The target was a DUF551 domain-containing protein: MWEPHPWDLDDPAASLQRQGFEARAGVPVDWQRIAYDDLPPAGLFGLTRDELISADAVCHATLQGEHWLLIQLVWHGFPDPPEWGLWTRPQDAADVPWQPWGFFDPAPPAWRLPPEPVRSRASVRD

The starting binder was a nanobody, numbered sequentially along its chain: EVQLLESGGGEVQPGGSLRLSCAASGFTFSDAWMSWYRQAPGKQREWVSIINPAGDAAYAESVKGRFTISRDNAKNTLYLQMSSLRAEDTAVYYCARLNVSFGLFSRLSNVDYWGQGTLVTVKP

A model of the two together, with the target as the first chain:
């Protein structure tokens, strides 16, 4: 399942997002978890630690001349969006804004996600 | 003030090529999603192509493989390279800016500025 960002968008921008997601979904990716406990306030890739947290960013990768951010939405309003999101930016173009590629569930099978932290796996009620 | 100025329209034979330009001013062009639309006589304006700040592009099915959208952020200029032109491509072509930023905290909206248009005529 795939949906545009923002929800209920049905225009040329949503068509571009679908195309860009589909092109990237088939690419093998070894995602790296964002180590928030060790992340300085300046953050990653021109986004501060607080900006990454606010975006629900969980993993990053660098490939094909881009920085990729994987989003796992923490808050689900009604109606609930698909759980995962993808944002990219050209690696050497800091003045180009991050580009959203919609929301999706499940994560593409070509993507290798790092294991969940032990604390998250041990808690059912958190 | 936001300005979008199209140029490069003209008359061409079937199978011919044209390159349209759109000179942009009054906003940060490198941040903007830009698009081309067209309006044939007696028809509603229709979407042709869109490009994001990173240079990713999408096309209407009727022009896919024949038209290429591009941008030059250093020159604040949007382009549409048209090839294999057909009579049904005859229209006024409009440059358009989308009212949005696709940031981590932003939402897309509608076209908020239109150019004046440039006429493309493909002879039968």

All structures and effects described here were computed, and none was measured in an experiment.

In this binder, the first swap, S101G, was predicted to reduce binding. Ser101, in CDR3, had no stable contact with the target, yet glycine left the model unsure where the nanobody sat. The contacts did not explain this, though glycine may have loosened the loop. The starting design remained the incumbent, the best so far.

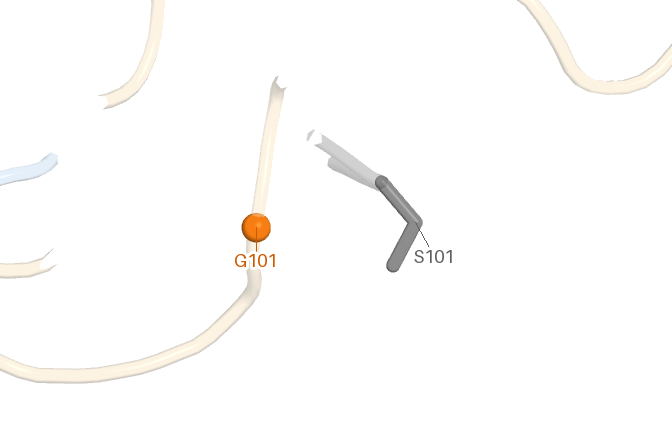
S101G overlaid on the earlier pose, with the old side chain gray and the new one orange; target residues, blue in close-ups, are too distant to appear. Each close-up shows one of several predicted models, with close polar atoms joined by dashes; the text counts only contacts that most of the models share.

Introducing A58L+G103R raised the predicted affinity, making this candidate the incumbent. In CDR2, Ala58 had touched the target's helical Leu16, and the longer leucine reached Ser15 too. In CDR3, Gly103 had grazed target Trp87, while arginine found no lasting partner. The binder shifted, and its Ile50 lost Leu16. Fuller coverage of the helix plausibly helped, but neither swap was tested alone.

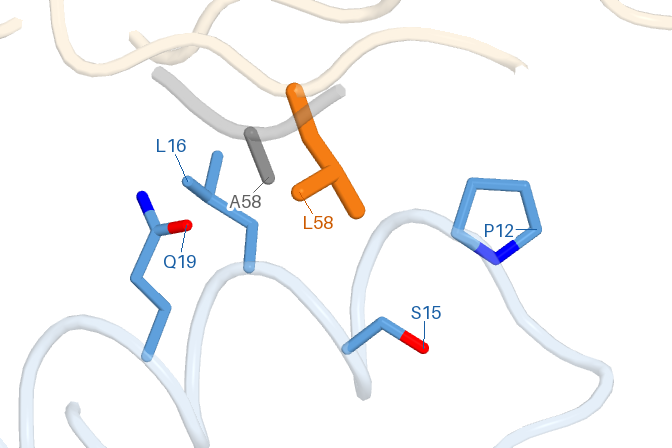
A58L beside target Pro12, Ser15, Leu16 and Gln19.

Modelled affinity following W33V+P53H fell far below the incumbent's. Trp33, in CDR1, had rested against target Ala13 and Leu16, and Pro53, in CDR2, against target Pro97 and Gln99. The candidate could not be placed reliably. Losing either the broad aromatic ring or the rigid proline could have been responsible.

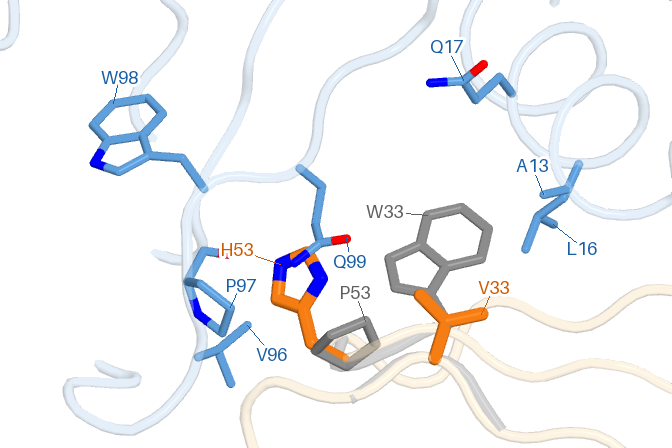
W33V+P53H on the earlier pose, near target Ala13, Leu16, Pro97 and Gln99.

The pair N52T+S106R sharply reduced predicted binding. Asn52, in CDR2, had leaned on target Leu16, whereas Ser106, in CDR3, had no consistent partner. No dependable arrangement emerged. A branched threonine might have crowded CDR2, or a long, charged arginine might have disturbed CDR3.

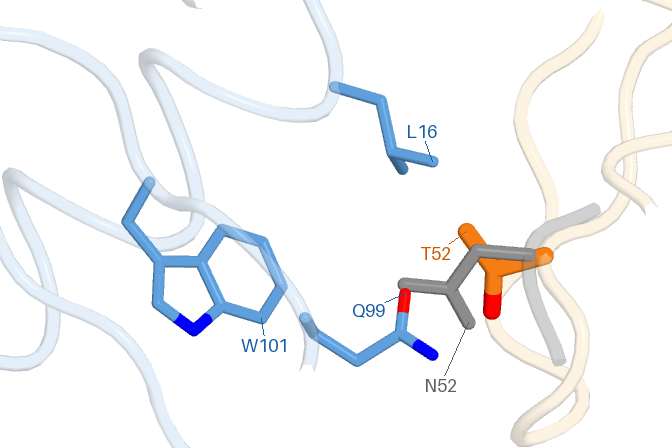
N52T with target Leu16, Gln99 and Trp101.

Introducing P53L alone greatly lowered the computed affinity. Proline had fitted against target Pro97 and Gln99, and with leucine the docking became uncertain. Being nonpolar was apparently not enough here. Proline's compact ring, or its restraint on the CDR2 backbone, probably mattered.

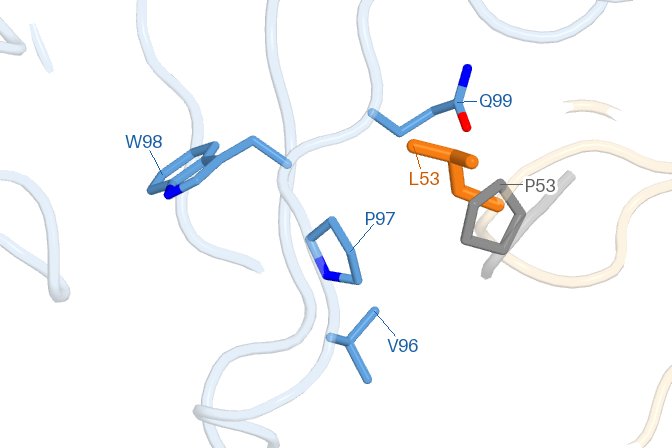
P53L facing target Val96, Pro97, Trp98 and Gln99.

Following A57N+F102Y, predicted affinity increased over the incumbent's, and both swaps were carried forward. In CDR2, Ala57 had only brushed target Leu16 and Gln19, but Asn57 made a backbone hydrogen bond to Gln19. In CDR3, Phe102 had met target Gln17 and Pro100, while tyrosine lay against Trp87, Trp98, Gln99 and Pro100. An aromatic ring with a polar tip may have suited that mixed surface, though the credit could not be divided. Elsewhere, binder Trp33 gained a hydrogen bond to Gln99, and binder Ile50 recovered Leu16.

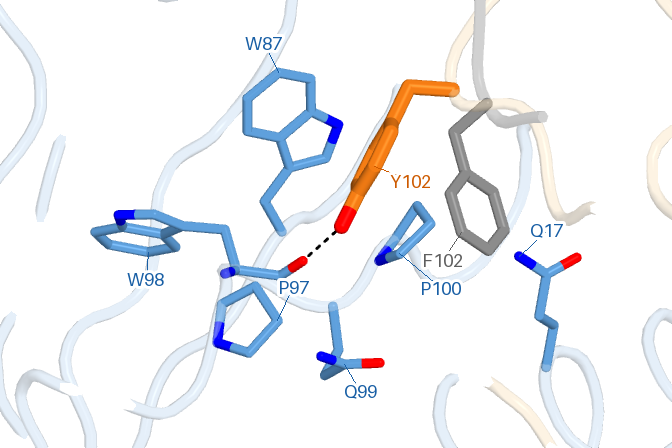
F102Y among target Gln17, Trp87, Trp98, Gln99 and Pro100.

In this updated binder, I50A+D56N was predicted to weaken binding greatly. Within CDR2, Ile50 had covered target Pro12, Ala13 and Leu16, and Asp56 had touched target Leu16 and Trp101. The model found no trustworthy placement. Alanine may have left a hollow over the nonpolar helix face, although a negative charge was removed at the same time.

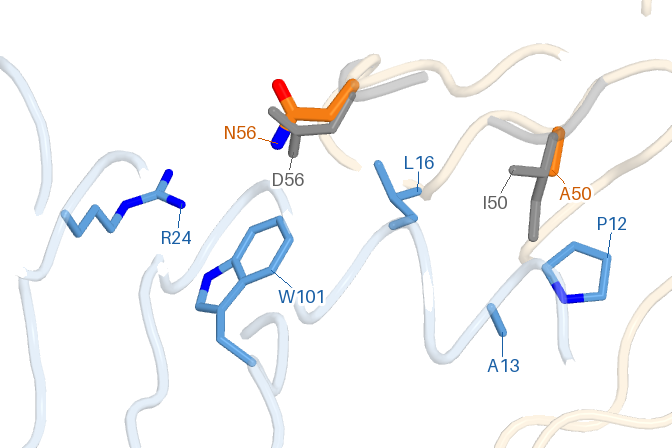
I50A+D56N on the earlier pose, with target Pro12, Ala13, Leu16, Arg24 and Trp101.

Introducing D56F lowered the expected affinity by a wide margin. Target Leu16 and Trp101, the aspartate's neighbours, might have seemed natural partners for phenylalanine, but the complex could no longer be modelled with confidence. The ring was perhaps too large for the space.

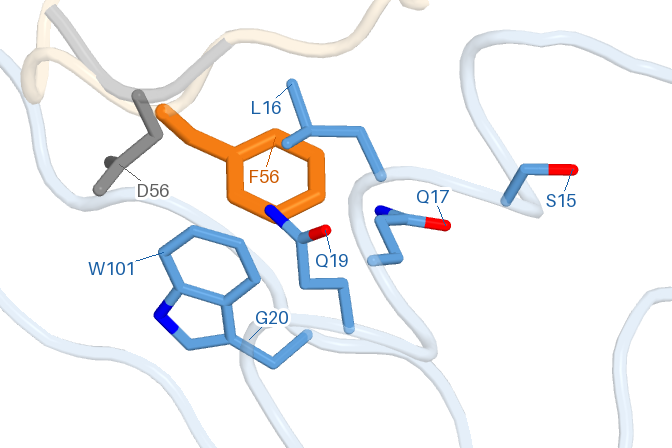
D56F on the earlier pose, near target Leu16, Gln19 and Trp101.

Predicted affinity following D56S was roughly maintained, so the incumbent stayed. Serine only skimmed target Leu16 and Trp101, where aspartate had made fuller contact. This suggested that the charge was dispensable, and that the position tolerated a small polar group better than a bulky ring.

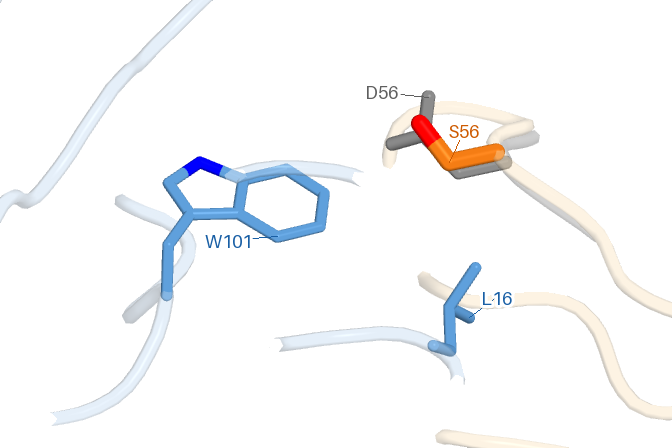
D56S next to target Leu16 and Trp101.

The CDR3 swap L98N boosted predicted binding and became part of the incumbent. Neither leucine nor asparagine held a contact with the target. Further along the loop, binder Asn110 came against target Asp11, while binder Ser109 lost its hydrogen bond to that residue. The benefit may have come indirectly through loop shape, but the contacts did not settle it.

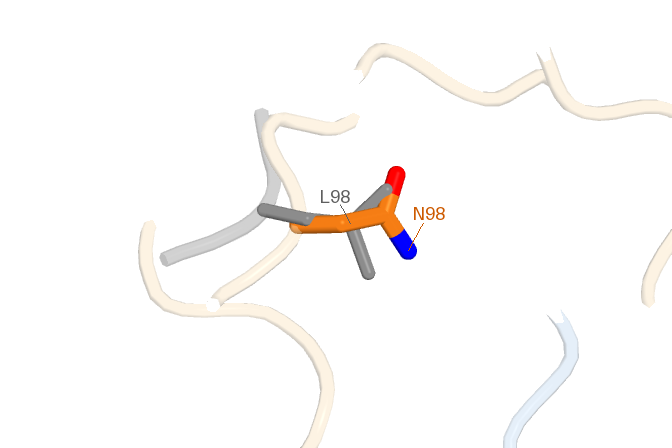
L98N, with no target residue near enough to show.

Introducing W33V by itself lowered the modelled affinity. Tryptophan had spanned target Ala13, Leu16 and Gln17 while hydrogen bonding to Gln99, and valine kept none of this. The nanobody moved, separating its Asp31 from target Pro97 and its Asp56 from Leu16. Its Tyr102 also lost a hydrogen bond to the backbone of target Trp98. Trp33 thus seemed to help position all three loops.

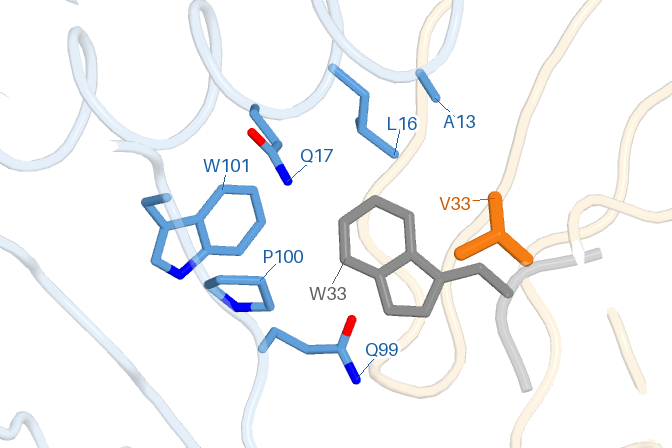
W33V with target Ala13, Leu16, Gln17 and Gln99.

Computed affinity following W33F decreased steeply relative to the incumbent. Phenylalanine retained only target Leu16 and lacked the ring nitrogen for a hydrogen bond. As the binder shifted, its Asp56 contact with Leu16 and its Tyr102 bond again disappeared. Binder Leu104 traded target Leu73 for Trp87, and binder Phe105 met target Ala55. An aromatic ring alone was evidently no substitute for tryptophan.

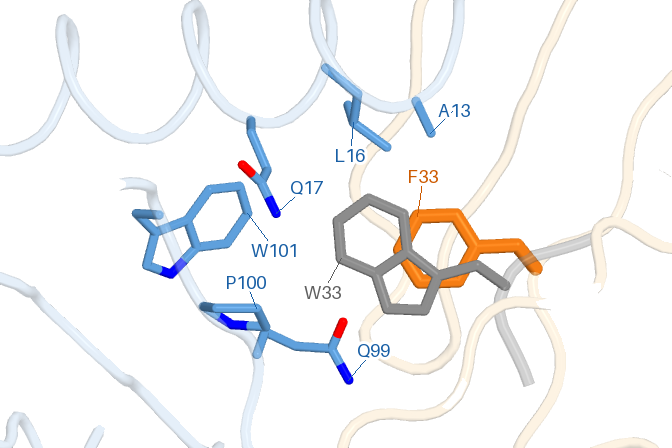
W33F near target Ala13, Leu16, Gln17 and Gln99.

In this binder, A54V+L58Y greatly reduced predicted binding. Both sites lay in CDR2, with Ala54 against target Pro90 and Leu58 against target Ser15 and Leu16. The candidate had no convincing docked position. Both side chains had grown, so crowding at either was plausible.

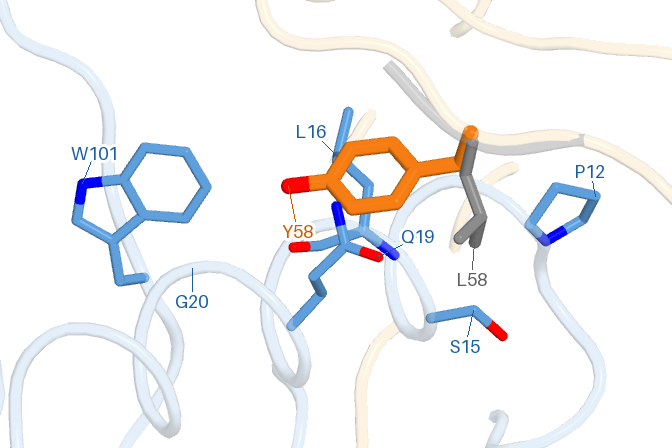
L58Y on the earlier pose, beside target Pro12, Ser15, Leu16 and Gln19.

Introducing W33T lowered the predicted affinity. Threonine gave up tryptophan's hold on the helix and scarcely reached target Gln99. In the altered pose, binder Asp56 left Leu16 for a salt bridge with target Arg24, but also approached the like-charged Glu66. Binder Leu104 gained target Leu47, while Tyr102 lost target Trp87 and its bond to Trp98. The contacts did not explain why threonine and valine cost less than phenylalanine.

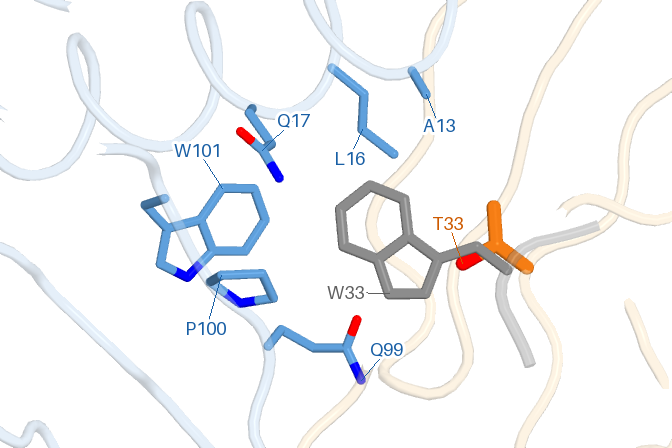
W33T facing target Ala13, Leu16, Gln17 and Gln99.

Following L58V+R107Y, modelled affinity dropped far below the incumbent's. Valine kept target Ser15 and Leu16 and added Gln19. In CDR3, Arg107 had formed a salt bridge with target Asp11, whereas tyrosine rested on target His5. The binder moved, and its Asn52 gained a hydrogen bond to Gln99, but its Asp56 lost Leu16 and its Tyr102 lost Trp87 and the Trp98 bond. Breaking the charge pair was a reasonable suspect, though not an isolated one.

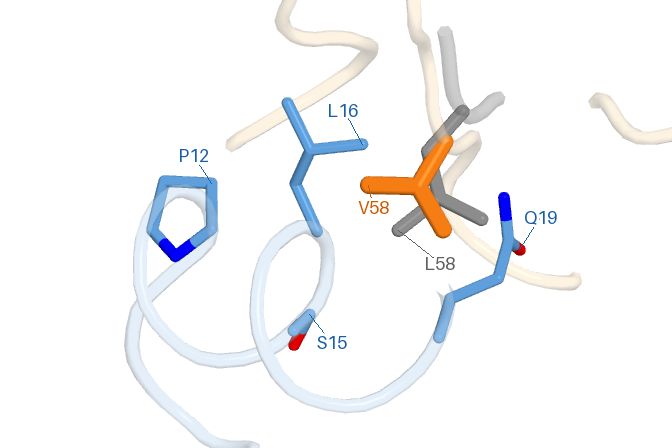
L58V with target Pro12, Ser15, Leu16 and Gln19.

The pair S30M+Y102W reduced predicted binding. In CDR1, Ser30 had lightly touched target Asp95 and Pro97, and methionine settled against Asp95. Trp102 kept target Trp87, reached Ala55 and made a backbone hydrogen bond to His5, but gave up tyrosine's contacts with Trp98 and Pro100. Binder Asn52 and Leu104 lost target Leu16 and Pro81, respectively. The larger ring may have fitted less well, though methionine could have contributed.

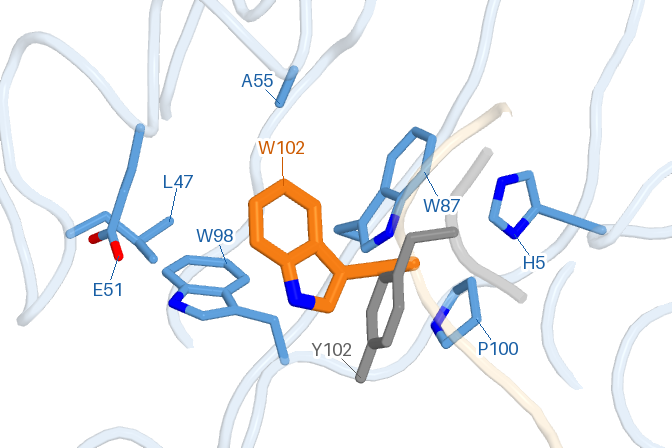
Y102W among target His5, Ala55, Trp87, Trp98 and Pro100.

The best design overall carried A58L+G103R+A57N+F102Y+L98N. It was predicted to bind far better than the start, with a confidently modelled interface. Its sequence was: EVQLLESGGGEVQPGGSLRLSCAASGFTFSDAWMSWYRQAPGKQREWVSIINPAGDNLYAESVKGRFTISRDNAKNTLYLQMSSLRAEDTAVYYCARNNVSYRLFSRLSNVDYWGQGTLVTVKP

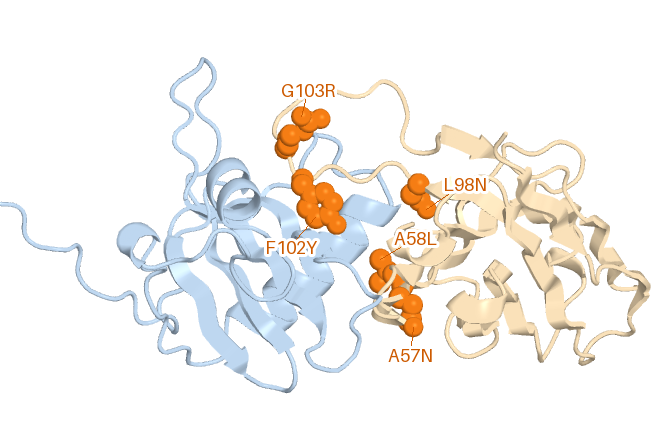
The whole final complex, with the target pale blue, the binder pale orange and side chains that differ from the start as orange spheres.

The predictions favored a binder that covered the target's helix around Pro12, Ala13 and Leu16 with nonpolar side chains, here Trp33, framework Trp47, Ile50 and Leu58. Tryptophan at 33, which also hydrogen bonded to target Gln99, outperformed every replacement tried. In CDR2, they favored proline at 53, a small polar residue at 56 and the backbone bond from Asn57 to target Gln19. In CDR3, the preferred design set Tyr102 against target Trp87, Trp98 and Pro100, placed Leu104 among target His5, Leu73, Pro81 and Phe103, and paired Arg107 with target Asp11. Asparagine was preferred at binder position 98, away from direct contact.

The changes to avoid, by these predictions, were shrinking Trp33, replacing Pro53 with leucine, putting a bulky ring at 56 and placing glycine at binder position 101. More tentatively, because the swaps came in pairs, they also argued against trimming Ile50, branching at 52, enlarging Ala54, Leu58 or Tyr102, and removing the positive charge at 107.